# Reshaping a nanobody against an archaeal Toprim domain protein

The target was a Toprim domain-containing protein from a Candidatus Woesearchaeota archaeon, possibly just one domain of it. The site was a mostly helical surface combining hydrophobic and basic side chains.

Target sequence: MEIEQLINNYKDFLVIVEGQKDCQCLQHLGFTHILILNKPLFAVVEEVVAQQPQKVVLLTDLDTAGKKLYRYLYKHLTRHGIPVDDTLRHFLFKETPVRQIEGLCSYLGLHKL

Starting nanobody (VHH): EVQLLESGGGLVQAGDSLRLSCAASGRILGIYAMGWFRQAPGKEREFVAAIEWDSGITYYADSVKGRFTISRDNAKNTVYLQMNSLKPEDTAIYYCAAIVYLRDDDGEEEYLDDYWGQGTQVTVSS

Structure prediction before any mutation:
């Protein structure tokens, strides 16, 4: 599976990222519905549940801190019946050296050329 | 086990002030954030205010901005909600919430989870 094709499959779903630099990278890649973790996690969960999205893609960073955020969001969103898709996250962890989401654009630039 | 101990609710008149307190106790590694939610009769629970523990950054619902102030005492693991210029629309059960760092039963991984208080009634008469 080409990473560009995988990204294209998910760019129209709601995606959650940690910060503004992550958001800027994903906007460049064509993601259209990005939520930044700019408020406490219980308020983020309430906002997402209120939107009732078809599914959510969780792209917190793949380091130790980002995994804690992922674990919390996964638990509480699925508890409220919000589907979480982790295919893209798993692919990034397994198939790429990317561990900070803001670094994805640099990674893709190197591999485009 | 983690417990949230709320206090400070009551019956007051419009224009009065109240101060809510909530202390986190029990076996926690630390506090990530604390905050307040409220639920009026016949309505859904709504966010009121929150504070990030380390940074001190605060967040407020639009309906309370300028009237309510959230603050914390790191040494006491306690969050406060100073409620000024109270209105009848502020009548609700106020719930303290905390996101805390915990460790798995096996002691292997640190993780985040939330805890909620039992709620304290605030009633504002006209």
């Amino acid at each position: 599976m080409e990473i560009e094709q995988l990204i294209n499959n998910y760019k129209d779903f709601l995606v959650i990222v940690e910060g503004q630099k992550d958001c800027q990278c994903l906007q460049h890649l064509g993601f259209t519905h990005i939520l930044i973790l700019n408020k406490p996690l219980f308020a983020v969960v309430e906002e997402v549940v209120a939107q009732q999205p078809q599914k959510v893609v969780l792209l917190t960073d793949l380091d130790t801190a980002g995994k804690k955020l992922y674990r919390y969001l996964y638990k509480h969103l699925t508890r409220h019946g919000i589907p979480v898709d982790d295919t893209l996250r798993h692919f990034l962890f397994k198939e790429t050296p990317v561990r900070q989401i803001e670094g994805l654009c640099s990674y893709l630039g190197l591999h485009k050329l | 086990e983690v417990q949230l101990l709320e206090s400070g609710g009551g019956l007051v008149q419009a224009g009065d002030s109240l101060r809510l307190s909530c202390a986190a106790s029990g076996r926690i590694l630390g506090i990530y954030a604390m905050g307040w939610f409220r639920q009026a009769p016949g309505k859904e629970r709504e966010f009121v205010a929150a504070i990030e523990w380390d940074s001190g950054i605060t967040y407020y619902a639009d309906s309370v901005k300028g009237r309510f102030t959230i603050s914390r005492d790191n040494a006491k693991n306690t969050v406060y909600l100073q409620m000024n210029s109270l209105k009848p629309e502020d009548t609700a059960i106020y719930y303290c919430a905390a996101i805390v760092y915990l460790r798995d039963d096996d002691g292997e991984e640190e993780y985040l989870d939330d805890y909620w208080g039992q709620g304290t009634q605030v009633t504002v008469s006209s």

Numbering runs sequentially along each chain, without an antibody scheme. All structures and binding effects here were computed, and none was tested experimentally.

At the start, the nanobody's framework and CDR loops packed against target Lys39, Pro40, Leu41, Phe42 and Tyr72, while acidic CDR3 residues paired with target Lys68, Arg71 and Lys75. Each round made replacements in the working design, the best nanobody so far, and was judged against it.

## The Phe42 patch and its charged rim

Under round 1's replacements, alanine 50 to serine and aspartate 104 to histidine, predicted affinity moved sharply downward. Ala50 in CDR2 had packed against target Pro40 and Phe42, and Asp104 in CDR3 had formed a salt bridge with target Arg71. The variant had no reliable bound model. A hydroxyl in a greasy spot or the lost charge could each have been responsible, and neither was kept.

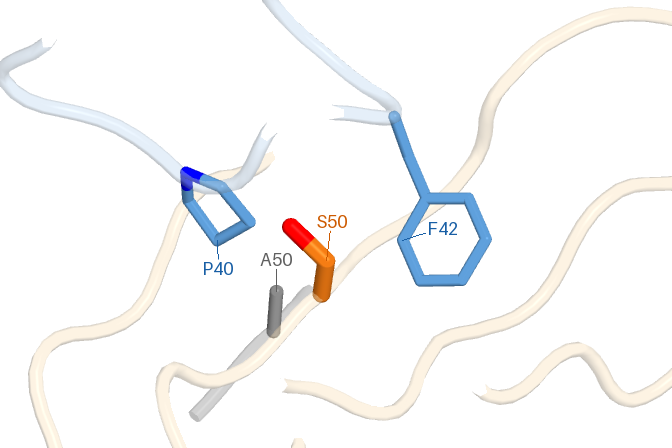
Alanine 50 to serine beside target Pro40 and Phe42, with the old side chain gray, the new one orange and target residues blue. Dashes in these pictures mark polar contacts in a single prediction; the discussion ignores those that don't recur across predictions.

In round 2's variant, isoleucine 99 to leucine with tyrosine 101 to aspartate, modeled recognition of the target was better. Leu99 kept isoleucine's contacts with target Leu41, Phe42 and Tyr72, while Asp101 formed a salt bridge with target Lys68 where tyrosine had made no lasting contact. Elsewhere, binder Ala33 gained packing on Phe42, and binder Glu110 stopped packing on Lys68 but kept its salt bridge. The added charge pair was a plausible cause, though neither replacement was tried alone. Both entered the working design.

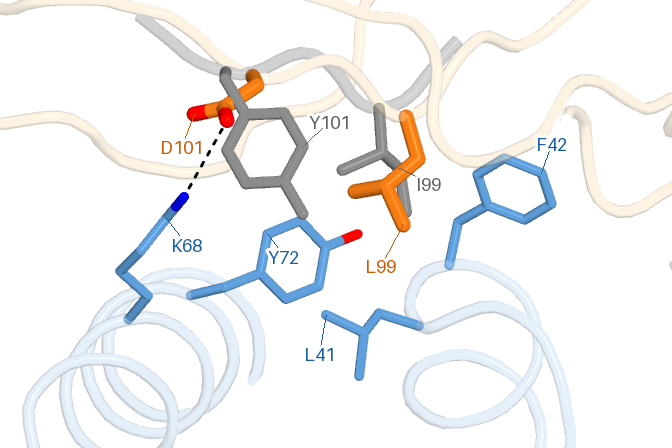
Isoleucine 99 to leucine and tyrosine 101 to aspartate, with target Leu41, Phe42, Lys68 and Tyr72.

Next to the working design, round 3's variant, glutamate 110 to lysine with leucine 112 to glutamate, was predicted to bind far worse. Glu110 had paired with target Lys68, and Leu112 had rested against Lys68 and target Tyr72. No dependable complex emerged. Like charges facing each other and a carboxylate in a packing position were both likely liabilities, and the pair was dropped.

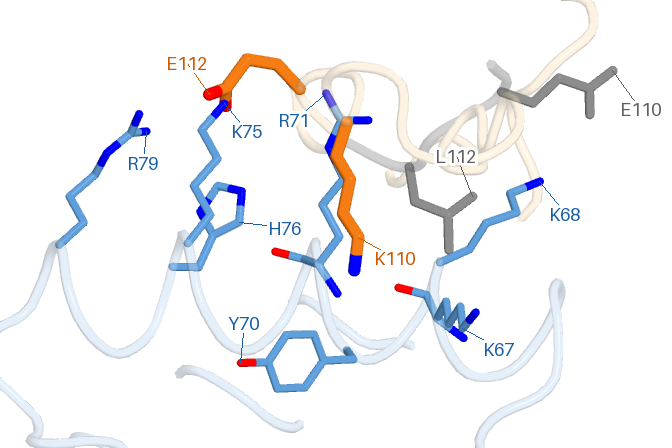
Leucine 112 to glutamate and glutamate 110 to lysine, overlaid on the earlier design's pose, with target residues including Lys68, Arg71 and Lys75.

## CDR3 along Tyr72 and His76, and neighboring contacts

For round 4's leucine 29 to serine and aspartate 114 to asparagine, computed binding was steady. Position 29 in CDR1 had no persistent target contact either way. Asp114 had packed against target Phe42 and Tyr72 and hydrogen-bonded to Tyr72 and His76, whereas Asn114 held only the Tyr72 contacts. The similarly shaped amide seemed an adequate stand-in, but the working design stayed unchanged.

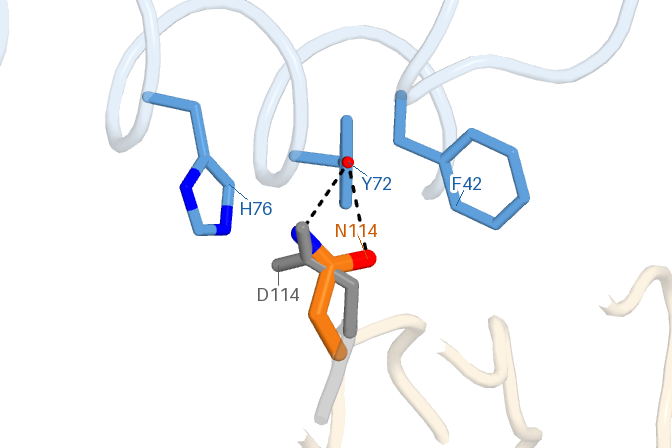
Aspartate 114 to asparagine, with target Phe42, Tyr72 and His76.

Per the modeling, round 5's alanine 33 to leucine and tyrosine 59 to methionine appeared to compromise binding severely. Ala33 had sat against target Pro40 and Phe42, and Tyr59 against target Lys39 and Pro40. The variant could not be placed with confidence and was discarded. Leucine may have crowded a space suited to a methyl group, although methionine's share could not be separated.

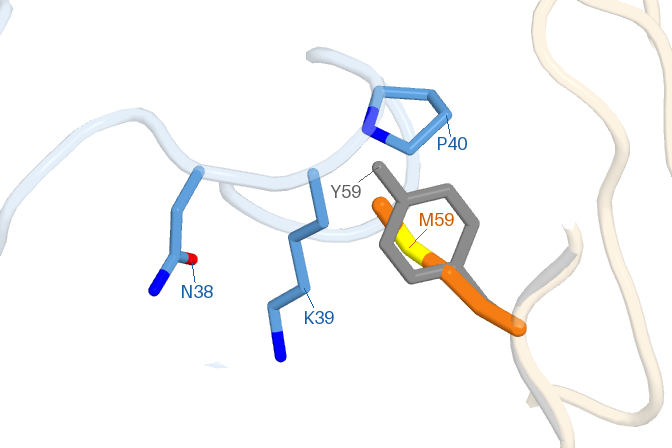
Tyrosine 59 to methionine, overlaid on the earlier design's pose, with target Asn38, Lys39 and Pro40.

Under aspartate 114 to leucine, in round 6, predicted affinity fell steeply. Leucine could supply neither of aspartate's side-chain hydrogen bonds to target Tyr72 and His76, and no trustworthy pose was found. Despite nearby Phe42, this position apparently valued polarity over hydrophobic surface, so aspartate stayed.

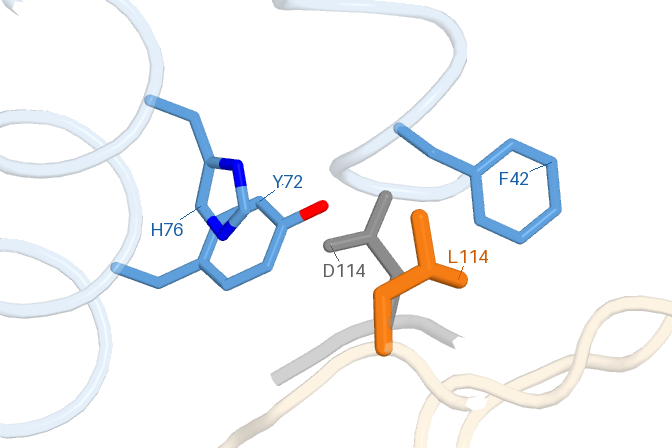
Aspartate 114 to leucine near target Phe42, Tyr72 and His76.

In round 7's variant, glutamate 109 to glutamine with aspartate 114 to asparagine, modeled recognition was poorer. Glu109's salt bridge with target Arg71 dwindled to a glancing contact. Asn114 kept its packing and the Tyr72 hydrogen bond but lost the one to His76. Since asparagine had been tolerated in round 4, neutralizing position 109 was the likelier cause. Neither was adopted.

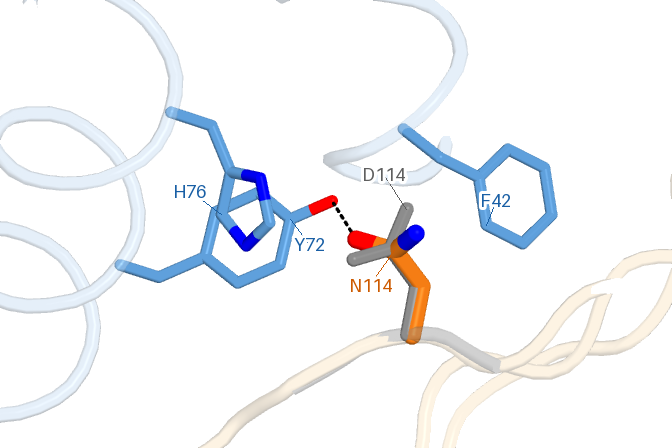
Aspartate 114 to asparagine beside target Phe42, Tyr72 and His76.

Compared with the working design, round 8's aspartate 113 to methionine variant was expected to bind much worse. Asp113 had made a salt bridge with target Lys75 and a hydrogen bond to target His76. Methionine could reproduce neither, which probably explained the absence of a convincing complex. Asp113 was retained.

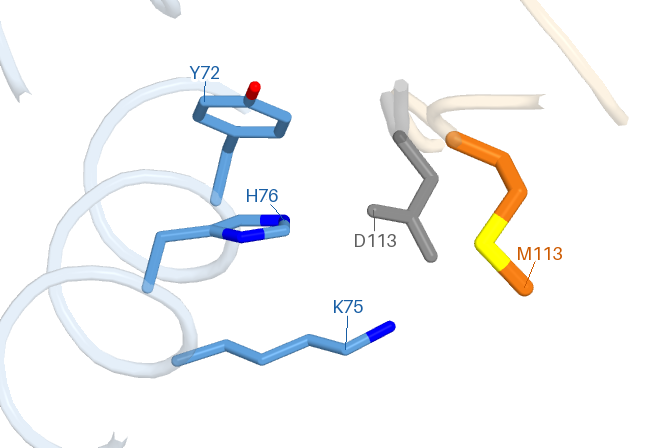
Aspartate 113 to methionine, with target Tyr72, Lys75 and His76.

For aspartate 114 to alanine, in round 9, predicted binding was lower. Alanine still touched target Tyr72, but both hydrogen bonds and the Phe42 packing disappeared. It was rejected, although its milder penalty suggested that leucine had suffered from nonpolar bulk as well as missing bonds.

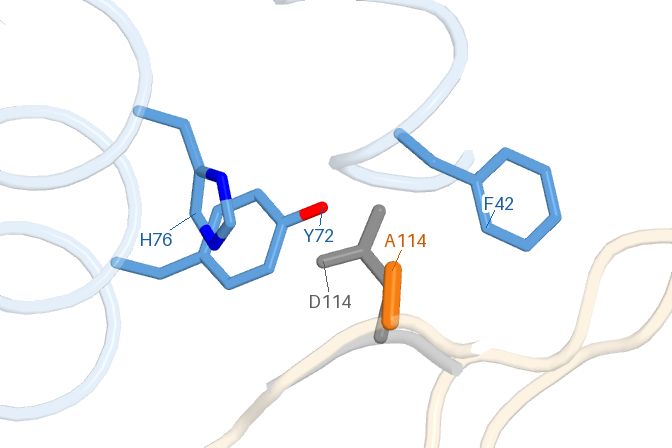
Aspartate 114 to alanine, with target Phe42, Tyr72 and His76.

## The CDR3 core and its acidic flanks

According to the calculations, round 10's leucine 99 to phenylalanine and glutamate 110 to histidine appeared to damage binding badly. Leu99 had nestled among target Leu41, Phe42 and Tyr72, while Glu110 had paired with target Lys68. With no reliable pose, an oversized ring and a lost salt bridge both remained possible explanations. The variant was set aside.

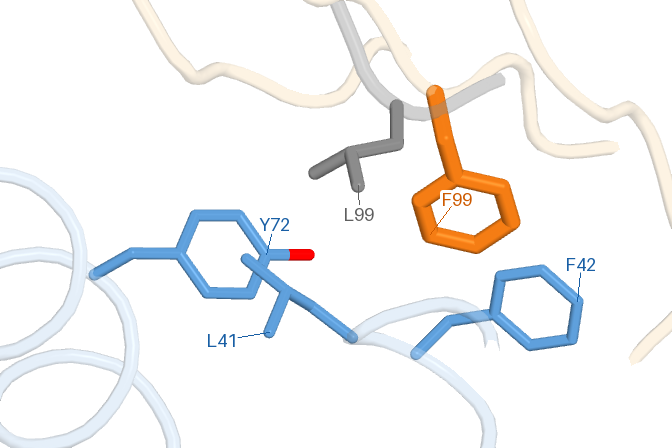
Leucine 99 to phenylalanine among target Leu41, Phe42 and Tyr72.

Under round 11's leucine 99 to phenylalanine and leucine 112 to tryptophan, computed affinity dropped heavily. Both leucines had packed against target Tyr72, from positions that also reached Phe42 and Lys68, respectively. The aromatic pair gave no credible complex, perhaps through overcrowding, and was not kept. Phe99 had now featured in two large predicted losses, but never alone.

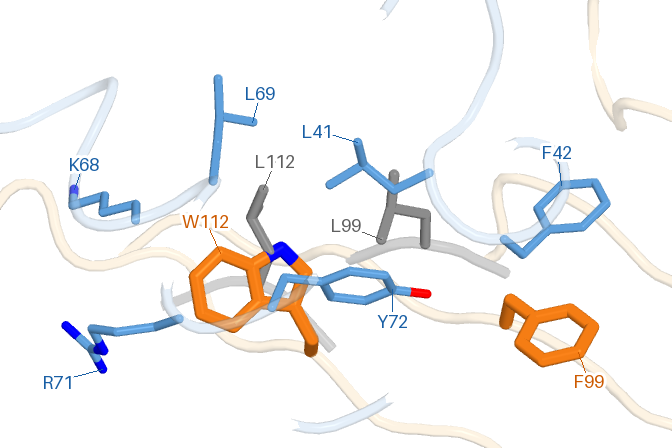
Leucine 112 to tryptophan and leucine 99 to phenylalanine, with target residues including Phe42, Lys68 and Tyr72.

In round 12's aspartate 114 to phenylalanine variant, predicted recognition was far poorer. A large nonpolar ring displaced the hydrogen-bonding partner of target Tyr72 and His76, and the binding pose became uncertain. Aromatic neighbors apparently offered no compensation, so aspartate remained.

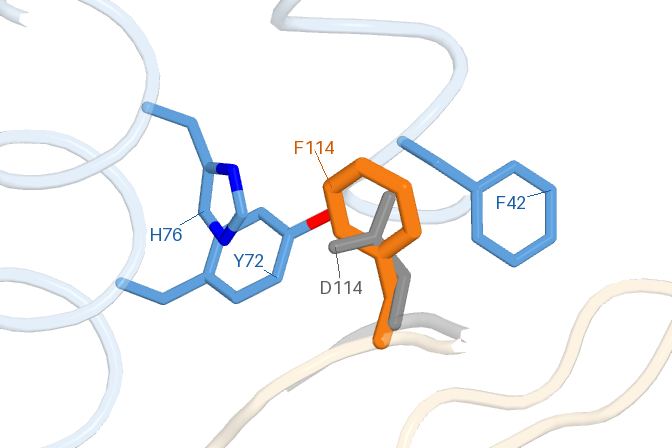
Aspartate 114 to phenylalanine, with target Phe42, Tyr72 and His76.

Beside the working design, round 13's variant, glutamate 109 to tryptophan with aspartate 113 to asparagine, bound far worse in the models. It removed the charges that had paired with target Arg71 and Lys75 and yielded no dependable pose. Either loss, or tryptophan's bulk, might have mattered, and both replacements were abandoned.

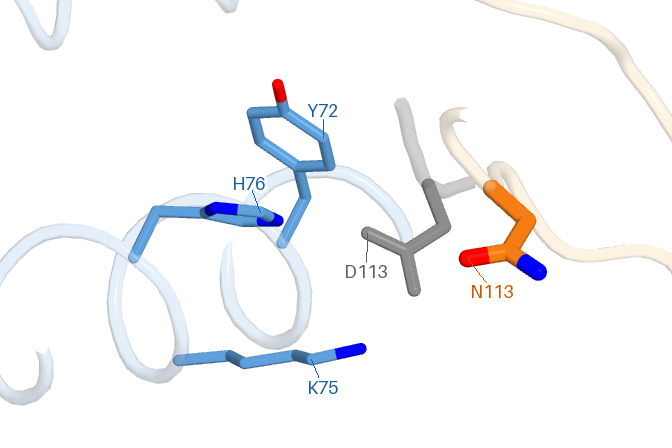
Aspartate 113 to asparagine, with target Tyr72, Lys75 and His76.

For aspartate 114 to lysine, in round 14, expected binding was much lower. A long cationic chain replaced the compact acceptor at target Tyr72 and His76, leaving no well-defined complex. Its length or its charge near this basic helix may have been unsuitable, and it was not carried forward.

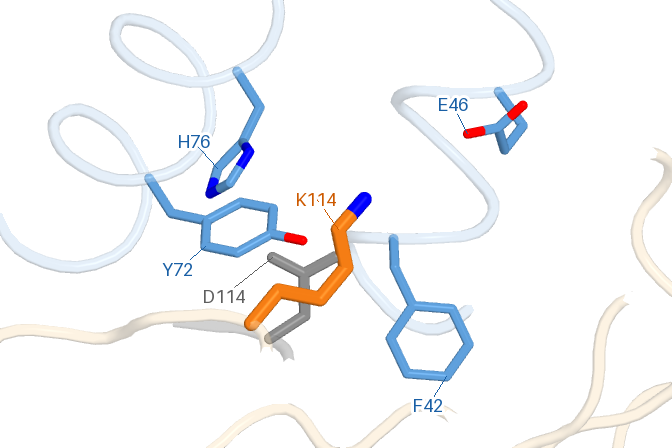
Aspartate 114 to lysine, with target Phe42, Glu46, Tyr72 and His76.

## The CDR2 and CDR1 edges

Per the predictions, round 15's tyrosine 59 to alanine appeared to be neutral. Alanine kept the contact with target Pro40 but lost Lys39. Binder Tyr32, Phe47 and Glu52 picked up packing on target Leu41, Glu46 and Pro40, respectively, while the Ala33–Pro40, Phe37–Glu46 and Asp113–His76 contacts lapsed. The ring thus seemed dispensable, pointing tentatively toward Leu33 as round 5's problem. Without a gain, Tyr59 stayed.

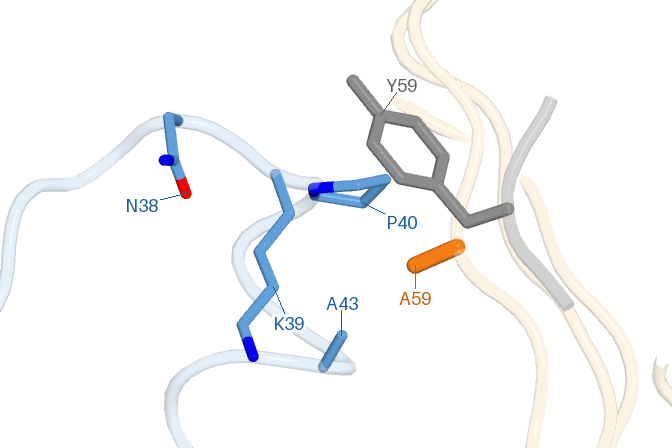
Tyrosine 59 to alanine, with target Asn38, Lys39, Pro40 and Ala43.

Under tyrosine 32 to lysine, in round 16, predicted affinity moved upward. Tyr32 in CDR1 had only grazed target Lys68, and Lys32 made no consistent target contact, so the contacts did not explain the gain. Lys32 joined the working design.

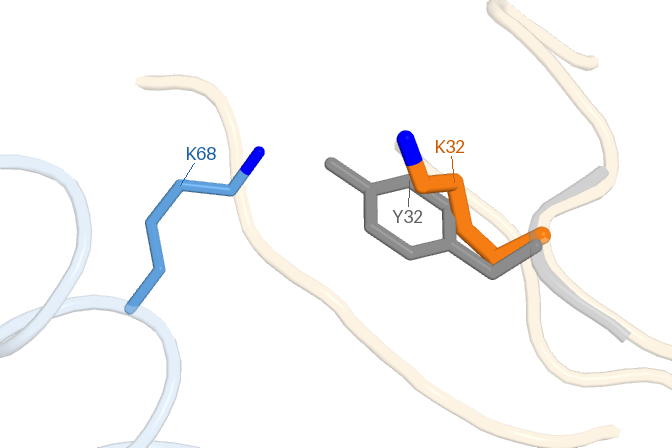
Tyrosine 32 to lysine, shown with target Lys68.

## The whole interface

The best design overall carried isoleucine 99 to leucine, tyrosine 101 to aspartate and tyrosine 32 to lysine. It was predicted to bind far better than the starting nanobody, with a confidently modeled interface.

Final nanobody: EVQLLESGGGLVQAGDSLRLSCAASGRILGIKAMGWFRQAPGKEREFVAAIEWDSGITYYADSVKGRFTISRDNAKNTVYLQMNSLKPEDTAIYYCAALVDLRDDDGEEEYLDDYWGQGTQVTVSS

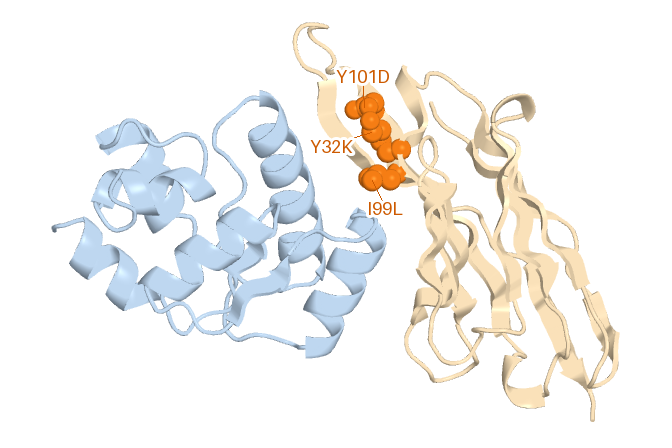
The final complex, with the target pale blue, the binder pale orange and side chains that differ from the start as orange spheres.

The predictions favored a snug nonpolar center around target Phe42, supplied by binder Ala33, Phe37, Ala50, Ala97 and Leu99, with Leu99 and Leu112 against target Tyr72. Larger side chains at 33, 99 or 112, and polar ones at 50 or 112, looked risky, though all were tried in pairs. Binder position 59 tolerated alanine, and position 32 did better with lysine than tyrosine for unclear reasons.

Around that center, the models favored an acidic CDR3: Asp101 and Glu110 for target Lys68, Asp104 and Glu109 for target Arg71, and Asp113 for target Lys75 and His76. Binder position 114 preferred a compact hydrogen-bonding side chain facing Tyr72, either aspartate or probably asparagine. The changes to avoid, by these predictions, were neutralizing or reversing the salt-bridging acids and putting alanine, bulky hydrophobes or lysine at 114.